Shaping an antibody against a Flavobacterium response regulator

This site on a Flavobacterium response regulator receiver domain-containing protein poses a mixed chemical problem. Hydrophobic helix side chains lie next to aspartates, asparagines and lysines, so a binder has to cover a greasy surface while accommodating polar groups that are otherwise content in water. Every structure and binding outcome here is computed rather than measured.

Target sequence: MKKAELTYIIDDDNIFVFVLKKLLEKNENFVQVKDFKNGEDVLDILEKNSEFPDIILLDINMPVVDGWQFLQKLEELPNKEKLKVFVMSSSIDVADVEKSKEFTTVKNYISKPINQEKLNELLSLL

Starting antibody Fv: VH: QVQLQESGPGLVKPSQTLSLTCSFSGFSEPASLLYFGWIRQPSGKGLEWLAYIAPYDIAKYNPSLKSRLTISKDTSKNQVSLKITSVTAADTAVYFCARININSFDYWGQGTLVTVSS VL: DIQMTQSTSSLSASVGDRVTITCRASQRIRGYVAWYQQKPGKAVKLLIYYASSLQSGVPSRFSGSGSGTDYTLTISSLQQEDFATYFCQQNYNALFTFGQGTKLEIK

The predicted pose of the binder on its target:
């Protein structure tokens, strides 16, 4: 099973993020984890080439920069092909799943809540 | 229909352990995926969050009380429990359980009064 | 720890009034604020989550606003059933902290 050396979490649900970080800490295949409450800080990091995560776990419904806006801006980056985005949502909406496939950076759509099985499935797609 | 019902001992002597149980029903999600918290309110005072329990038995505690608190969830019985060790008169309060959703307590029980007295 | 301060402990108003209840956080909390209504003998009721989102089943006369450290609950036209105690709550740090409460009394 492959390792993720650096994982970004972009999600504004603080309790969900706390739980997800605890699950990632217990999984030895996730080495370093950083969380962000919106995508603007992440876009700035990526535009400056100062850091690149192996995985971005993205909530599509954030209040300042929603997840769809983030994905659109990500598609404009010159190194987007190196990014592996996994979209998280609490809803299983066929339209949202199909919309996520329009983005070249998105590798899969994952329903909340997240568990160890879903984390291991995510790693298998690296 | 969603229901949350707290139960407790009513009266507890100082230095004993207070045990509270919340029975829940009517949620569409499986019990293993539900988030619950405990909140208390001393007479005439405000609300104080005590602890919450998330899926996979992941718990978080109010830092001021952490050493005295234990929260657990029994999904086979649809119950959430809270224990508070070494109680004093300051632990006299109405104790509520509540479901957590959207970073908020969206369903509350009616509460149960616990009095700590010799 | 993040403190939530409701500087007004009680407030008197008449039916039909526009009422504003304020809450101040000890640091910026990015809108991670909820508002609750408590009446004696009733279950506590969630009104507003994430600073401004109205909970399902809550009358539209209730609204929330604010940013940074300052948040408000507004009742646009006070009704008889709105006399209660109101609490704000933050969870920015995945802990819950409540304000002291503001009791809304009939004038």
């Amino acid at each position: 099973m492959k390792k993720a050396e650096l994982t970004y979490i972009i999600d504004d649900d603080n309790i969900f993020v706390f739980v997800l970080k605890k699950l990632l800490e217990k999984n030895e295949n996730f080495v370093q984890v950083k969380d962000f409450k919106n995508g603007e800080d992440v876009l700035d990091i990526l535009e400056k080439n100062s850091e690149f995560p192996d995985i971005i776990l993205l909530d599509i419904n954030m209040p300042v920069v929603d997840g769809w806006q983030f994905l659109q801006k990500l598609e404009e980056l010159p190194n987007k092909e190196k990014l592996k985005v996994f979209v998280m949502s609490s809803s299983i909406d066929v339209a949202d799943v199909e919309k996520s496939k329009e983005f070249t950076t998105v590798k899969n759509y994952i329903s909340k809540p997240i568990n160890q099985e879903k984390l291991n499935e995510l790693l298998s797609l690296l | 229909q969603v229901q949350l019902q707290e139960s407790g001992p009513g009266l507890v002597k100082p230095s004993q352990t207070l045990s509270l149980t919340c029975s829940f029903s009517g949620f569409s999600e499986p019990a293993s995926l539900l988030y619950f918290g405990w909140i208390r309110q001393p007479s005439g005072k405000g609300l104080e969050w005590l602890a919450y329990i998330a899926p996979y038995d992941i718990a978080k505690y109010n830092p001021s009380l952490k050493s005295r608190l234990t929260i657990s969830k029994d999904t086979s019985k649809n119950q959430v429990s809270l224990k508070i060790t070494s109680v004093t008169a300051a632990d006299t309060a109405v104790y509520f359980c509540a479901r957590i959703n959207i970073n908020s307590f969206d369903y509350w029980g009616q509460g149960t009064l616990v009095t700590v007295s010799s | 720890d993040i403190q939530m301060t409701q500087s007004t402990s009680s407030l008197s108003a008449s039916v039909g009034d526009r009422v504003t209840i304020t809450c101040r956080a000890s640091q910026r909390i990015r809108g991670y604020v909820a508002w609750y209504q408590q009446k004696p003998g009733k279950a506590v009721k969630l009104l507003i989550y994430y600073a401004s989102s109205l909970q399902s089943g809550v009358p539209s006369r209730f609204s929330g606003s604010g940013s940074g450290t300052d948040y408000t609950l507004t009742i646009s036209s006070l009704q008889q059933e709105d006399f209660a105690t109101y609490f704000c709550q933050q969870n920015y740090n995945a802990l819950f902290t409540f304000g002291q409460g503001t009791k809304l009394e009939i004038k």

Numbering runs sequentially along each chain. Binder residues carry a VH or VL label, and all others belong to the target. Each design is compared with the baseline, the best design up to that point.

1. Problem: Is the design with Y to F at VL position 32 predicted to bind more strongly? Solution: Yes, predicted binding is stronger, and this becomes the baseline. Both rings sit against D12, N14 and K37 from CDR-L1, but phenylalanine gives up tyrosine's hydrogen bond to the D12 backbone. Among other shifts, VH N103 now bonds to that backbone and VL R30 forms a salt bridge with D41. The ring seems to matter more than its hydroxyl.

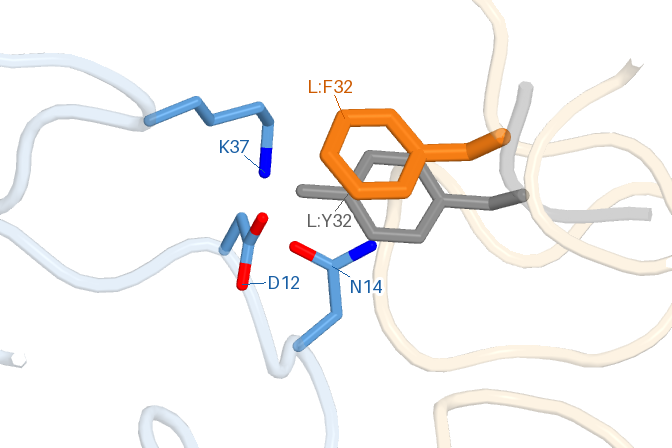
Y to F at VL position 32, with the old side chain gray, the new one orange, and target D12, N14 and K37 blue. Only one of the repeated predictions is pictured each time, with dashes for its possible hydrogen bonds; a bond that most other predictions lack is treated as absent in the text.

2. Problem: Would I regret ordering F to L at VL position 32? Solution: Probably, as predicted binding gets worse. Leucine keeps the contact with K37 but loses D12 and N14. A smaller, branched side chain likely cannot cover this surface as a flat ring does, and phenylalanine stays.

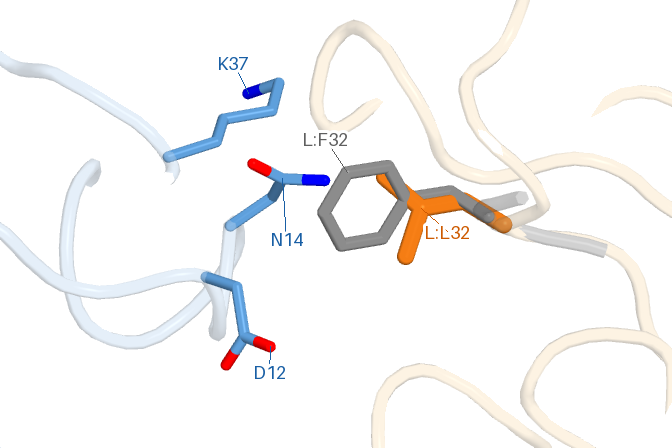
F to L at VL position 32, beside target D12, N14 and K37.

3. Problem: How does binding shift, if at all, with N to S at VH position 103? Solution: It is predicted to shift downward. In CDR-H3, asparagine hydrogen-bonds to the backbones of D12 and N14, whereas serine bonds to D13 and touches I15. The longer amide, both donor and acceptor, seems better suited to bridging this stretch of backbone and is kept.

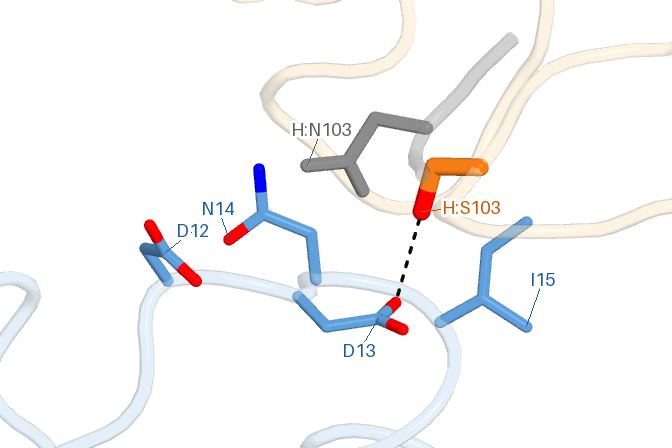
N to S at VH position 103, with target D12, D13, N14 and I15.

4. Problem: Is P to V at VH position 55 expected to strengthen binding? Solution: Yes, modelled binding is stronger, and valine joins the baseline. The CDR-H2 proline has no consistent target contact, and valine only grazes V19. So faint a contact explains little, though releasing proline's backbone constraint may help the loop settle.

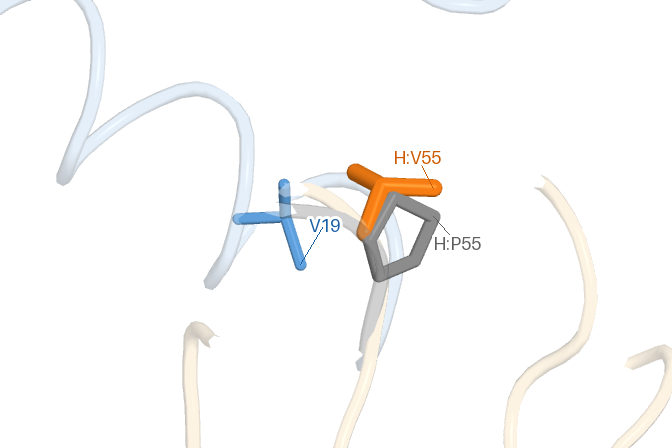
P to V at VH position 55, near target V19.

5. Problem: Is Y to M at VH position 35 a replacement I'd regret? Solution: Probably, since predicted binding weakens, so tyrosine stays. This CDR-H1 ring lies against both I15 and V19, while methionine holds only I15. Although VH V55 and VH Y56 gain contacts, a flexible chain seems a poor substitute for a rigid ring spanning the helix.

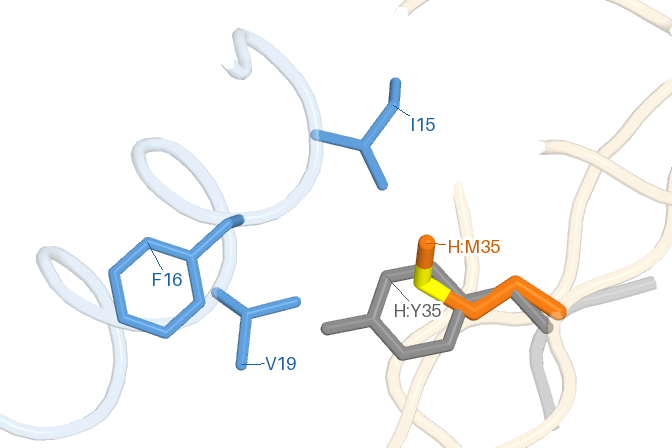
Y to M at VH position 35, with target I15, F16 and V19.

6. Problem: Does binding shift with I to G at VH position 102? Solution: The prediction shifts upward, and glycine is carried forward. Isoleucine only brushes D13, and glycine only brushes D13 and I15. VH N103 and VL A94 actually lose some packing, so contacts do not explain the gain. Perhaps glycine lets CDR-H3 take a less strained shape.

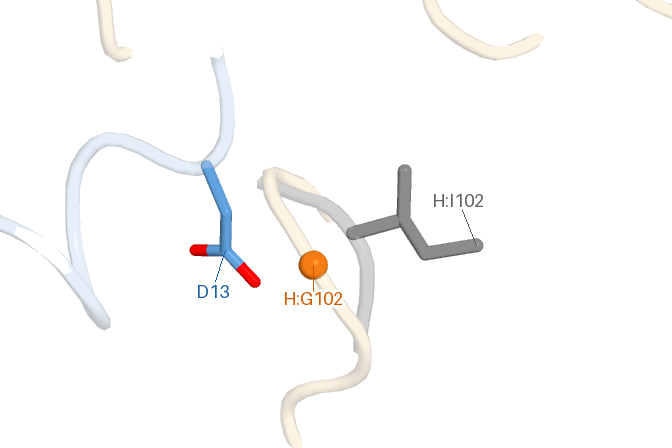
I to G at VH position 102, near target D13.

7. Problem: Should A to M at VH position 54 give stronger binding? Solution: No, predicted binding is far weaker, and alanine remains. Alanine just reaches V19 from CDR-H2, while methionine presses against I15 and V19. Meanwhile VH Y35 loses V19, and VH Y56 loses its hydrogen bond to the I114 backbone. The added bulk probably displaces better-placed neighbours.

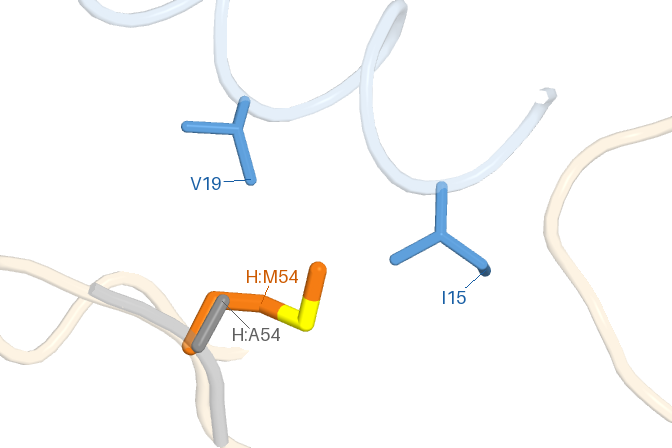
A to M at VH position 54, beside target I15 and V19.

8. Problem: Would ordering F to W at VL position 96 be cause for regret? Solution: Probably, because computed binding gets worse. Either ring contacts I15 from CDR-L3. With tryptophan, new contacts appear elsewhere, but VH Y35 loses V19, VH I58 loses L23 and VL F32 loses N14. The larger ring may nudge the wider interface out of place, and the baseline keeps phenylalanine.

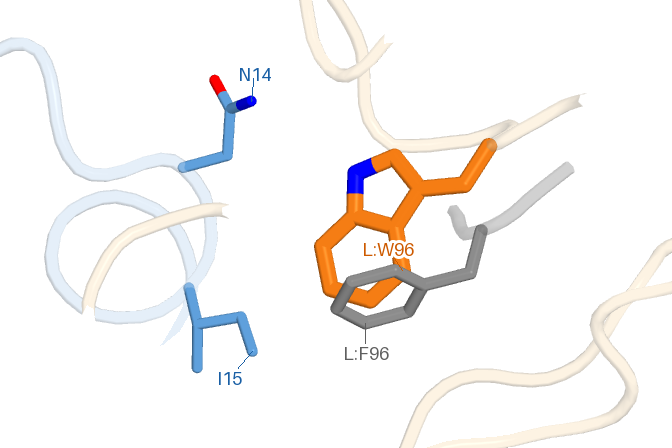
F to W at VL position 96, with target N14 and I15.

9. Problem: Which way, if any, does binding move with A to L at VL position 94? Solution: Predicted binding moves downward, so the baseline stands. Leucine turns this CDR-L3 alanine's glancing contacts with N14, I15 and F18 into firm ones. However, VH Y35, VH Y52 and VH I58 lose V19, F18 and L23 respectively, suggesting that local packing comes at the expense of the hold on the helix.

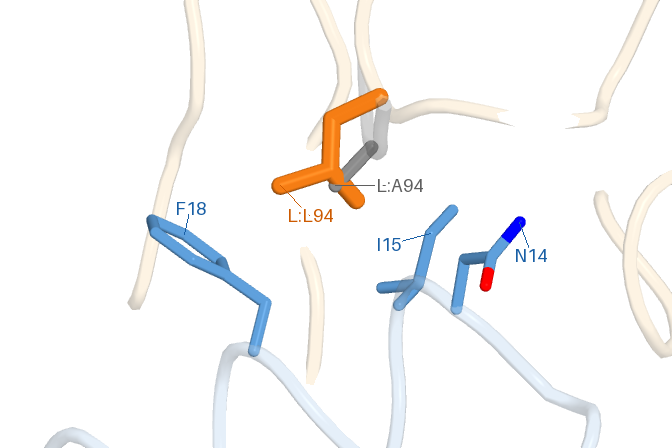
A to L at VL position 94, beside target N14, I15 and F18.

10. Problem: Is A to P at VL position 94 predicted to tighten binding? Solution: No, modelled binding is weaker, and alanine stays. Proline rests against N14 but gives up the light contacts with I15 and F18. As with leucine, VH Y35 loses V19 and VH I58 loses L23. Both replacements are bulkier than alanine, which may disturb how the helix sits.

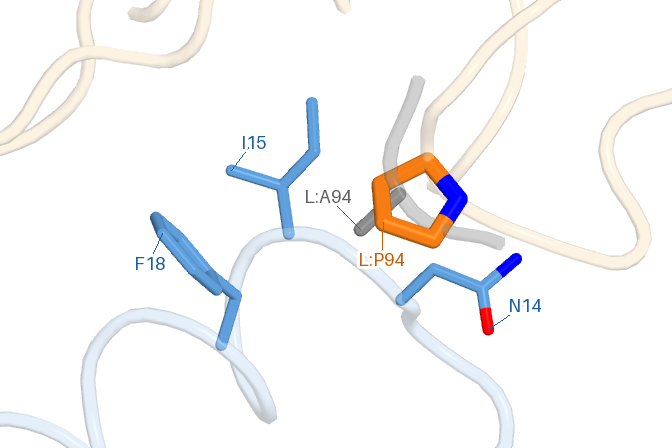
A to P at VL position 94, beside target N14, I15 and F18.

11. Problem: Binding-wise, would I regret L to F at VH position 33? Solution: Not really, as predicted binding is about the same, though the baseline keeps leucine. Both side chains meet P113 from CDR-H1, and other contacts hold steady. Either hydrophobic shape seems adequate against the proline ring.

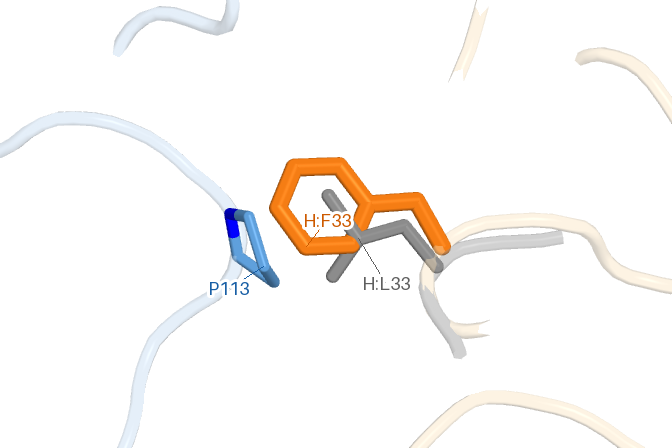
L to F at VH position 33, next to target P113.

12. Problem: How does binding respond to I to F at VH position 100? Solution: The prediction falls sharply, and isoleucine is retained. It makes only slight contact with I15 from CDR-H3. The phenylalanine design cannot be placed reliably on the target, so its contacts are unknown and crowding by the ring is only a guess.

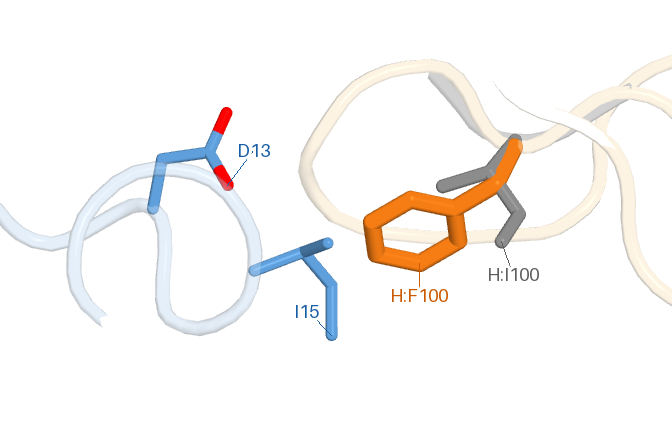
I to F at VH position 100, laid onto the baseline's pose, with target D13 and I15.

13. Problem: Is stronger binding expected from N to H at VL position 91? Solution: No, predicted binding is much weaker, so asparagine stays. The hydrogen bond to N14 survives, as it comes from the CDR-L3 backbone. Yet VH N103 loses its bond to D12, VL R30 its salt bridge with D41, and VH Y35 its contact with V19. The bulkier imidazole may unsettle the surrounding loops.

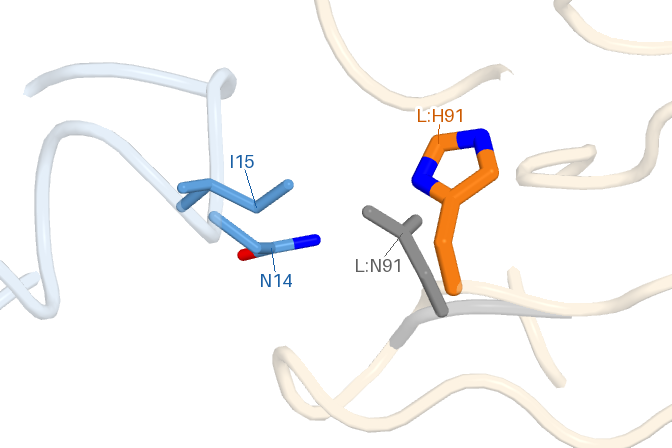
N to H at VL position 91, with target N14 and I15.

14. Problem: Would I regret ordering F to Y at VL position 32? Solution: Probably, since predicted binding gets worse, and phenylalanine is kept. Tyrosine retains the contacts with D12, N14 and K37 and restores its hydrogen bond to the D12 backbone. That bond may not repay the cost of stripping water from the hydroxyl, a reading that also fits design 1.

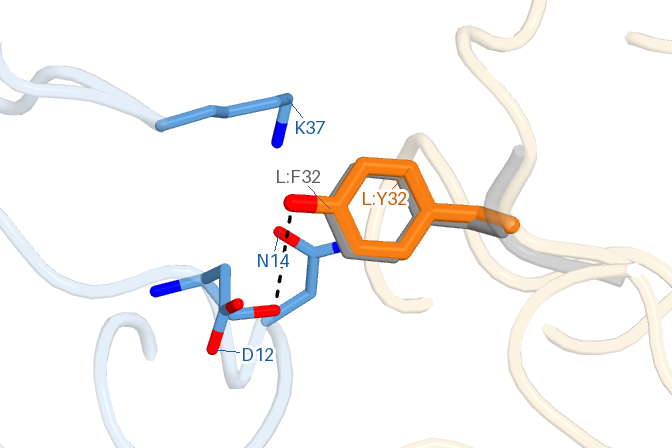
F to Y at VL position 32, beside target D12, N14 and K37.

The best design combines Y to F at VL position 32, P to V at VH position 55 and I to G at VH position 102. It is predicted to bind far better than the start, with a confidently modelled interface.

Final sequence: VH: QVQLQESGPGLVKPSQTLSLTCSFSGFSEPASLLYFGWIRQPSGKGLEWLAYIAVYDIAKYNPSLKSRLTISKDTSKNQVSLKITSVTAADTAVYFCARINGNSFDYWGQGTLVTVSS VL: DIQMTQSTSSLSASVGDRVTITCRASQRIRGFVAWYQQKPGKAVKLLIYYASSLQSGVPSRFSGSGSGTDYTLTISSLQQEDFATYFCQQNYNALFTFGQGTKLEIK

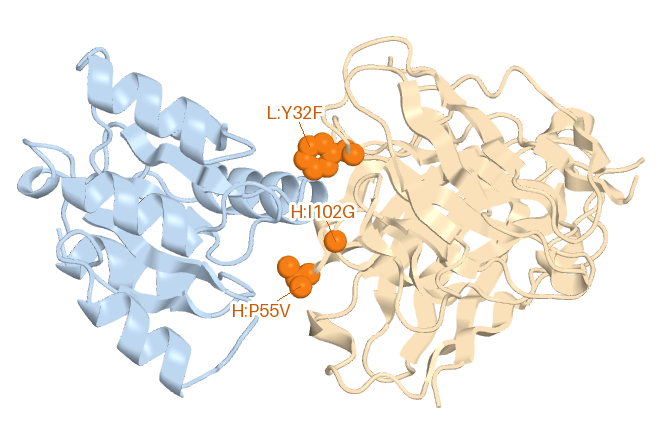
The final complex, with the target pale blue, the binder pale orange, and side chains that differ from the start as orange spheres.

For this target, the predictions favor aromatic and aliphatic cover over I15, F18, V19 and L23, supplied chiefly by VH Y35, VH Y52, VH Y56, VH I58 and VL F96. On the polar side, they favor an amide at VH 103 for the backbones of D12 and N14, and a ring without a hydroxyl at VL 32. The VL R30 salt bridge and backbone hydrogen bonds from VL N91 and VL Y92 round out that side.

Positions with little direct contact matter too. The predictions prefer valine to proline at VH 55, glycine to isoleucine at VH 102, and alanine at VH 54 and VL 94. While VH 33 accepts leucine or phenylalanine against P113, they advise against extra bulk at VL 94 and VL 96, and most strongly at VH 54, VH 100 and VL 91.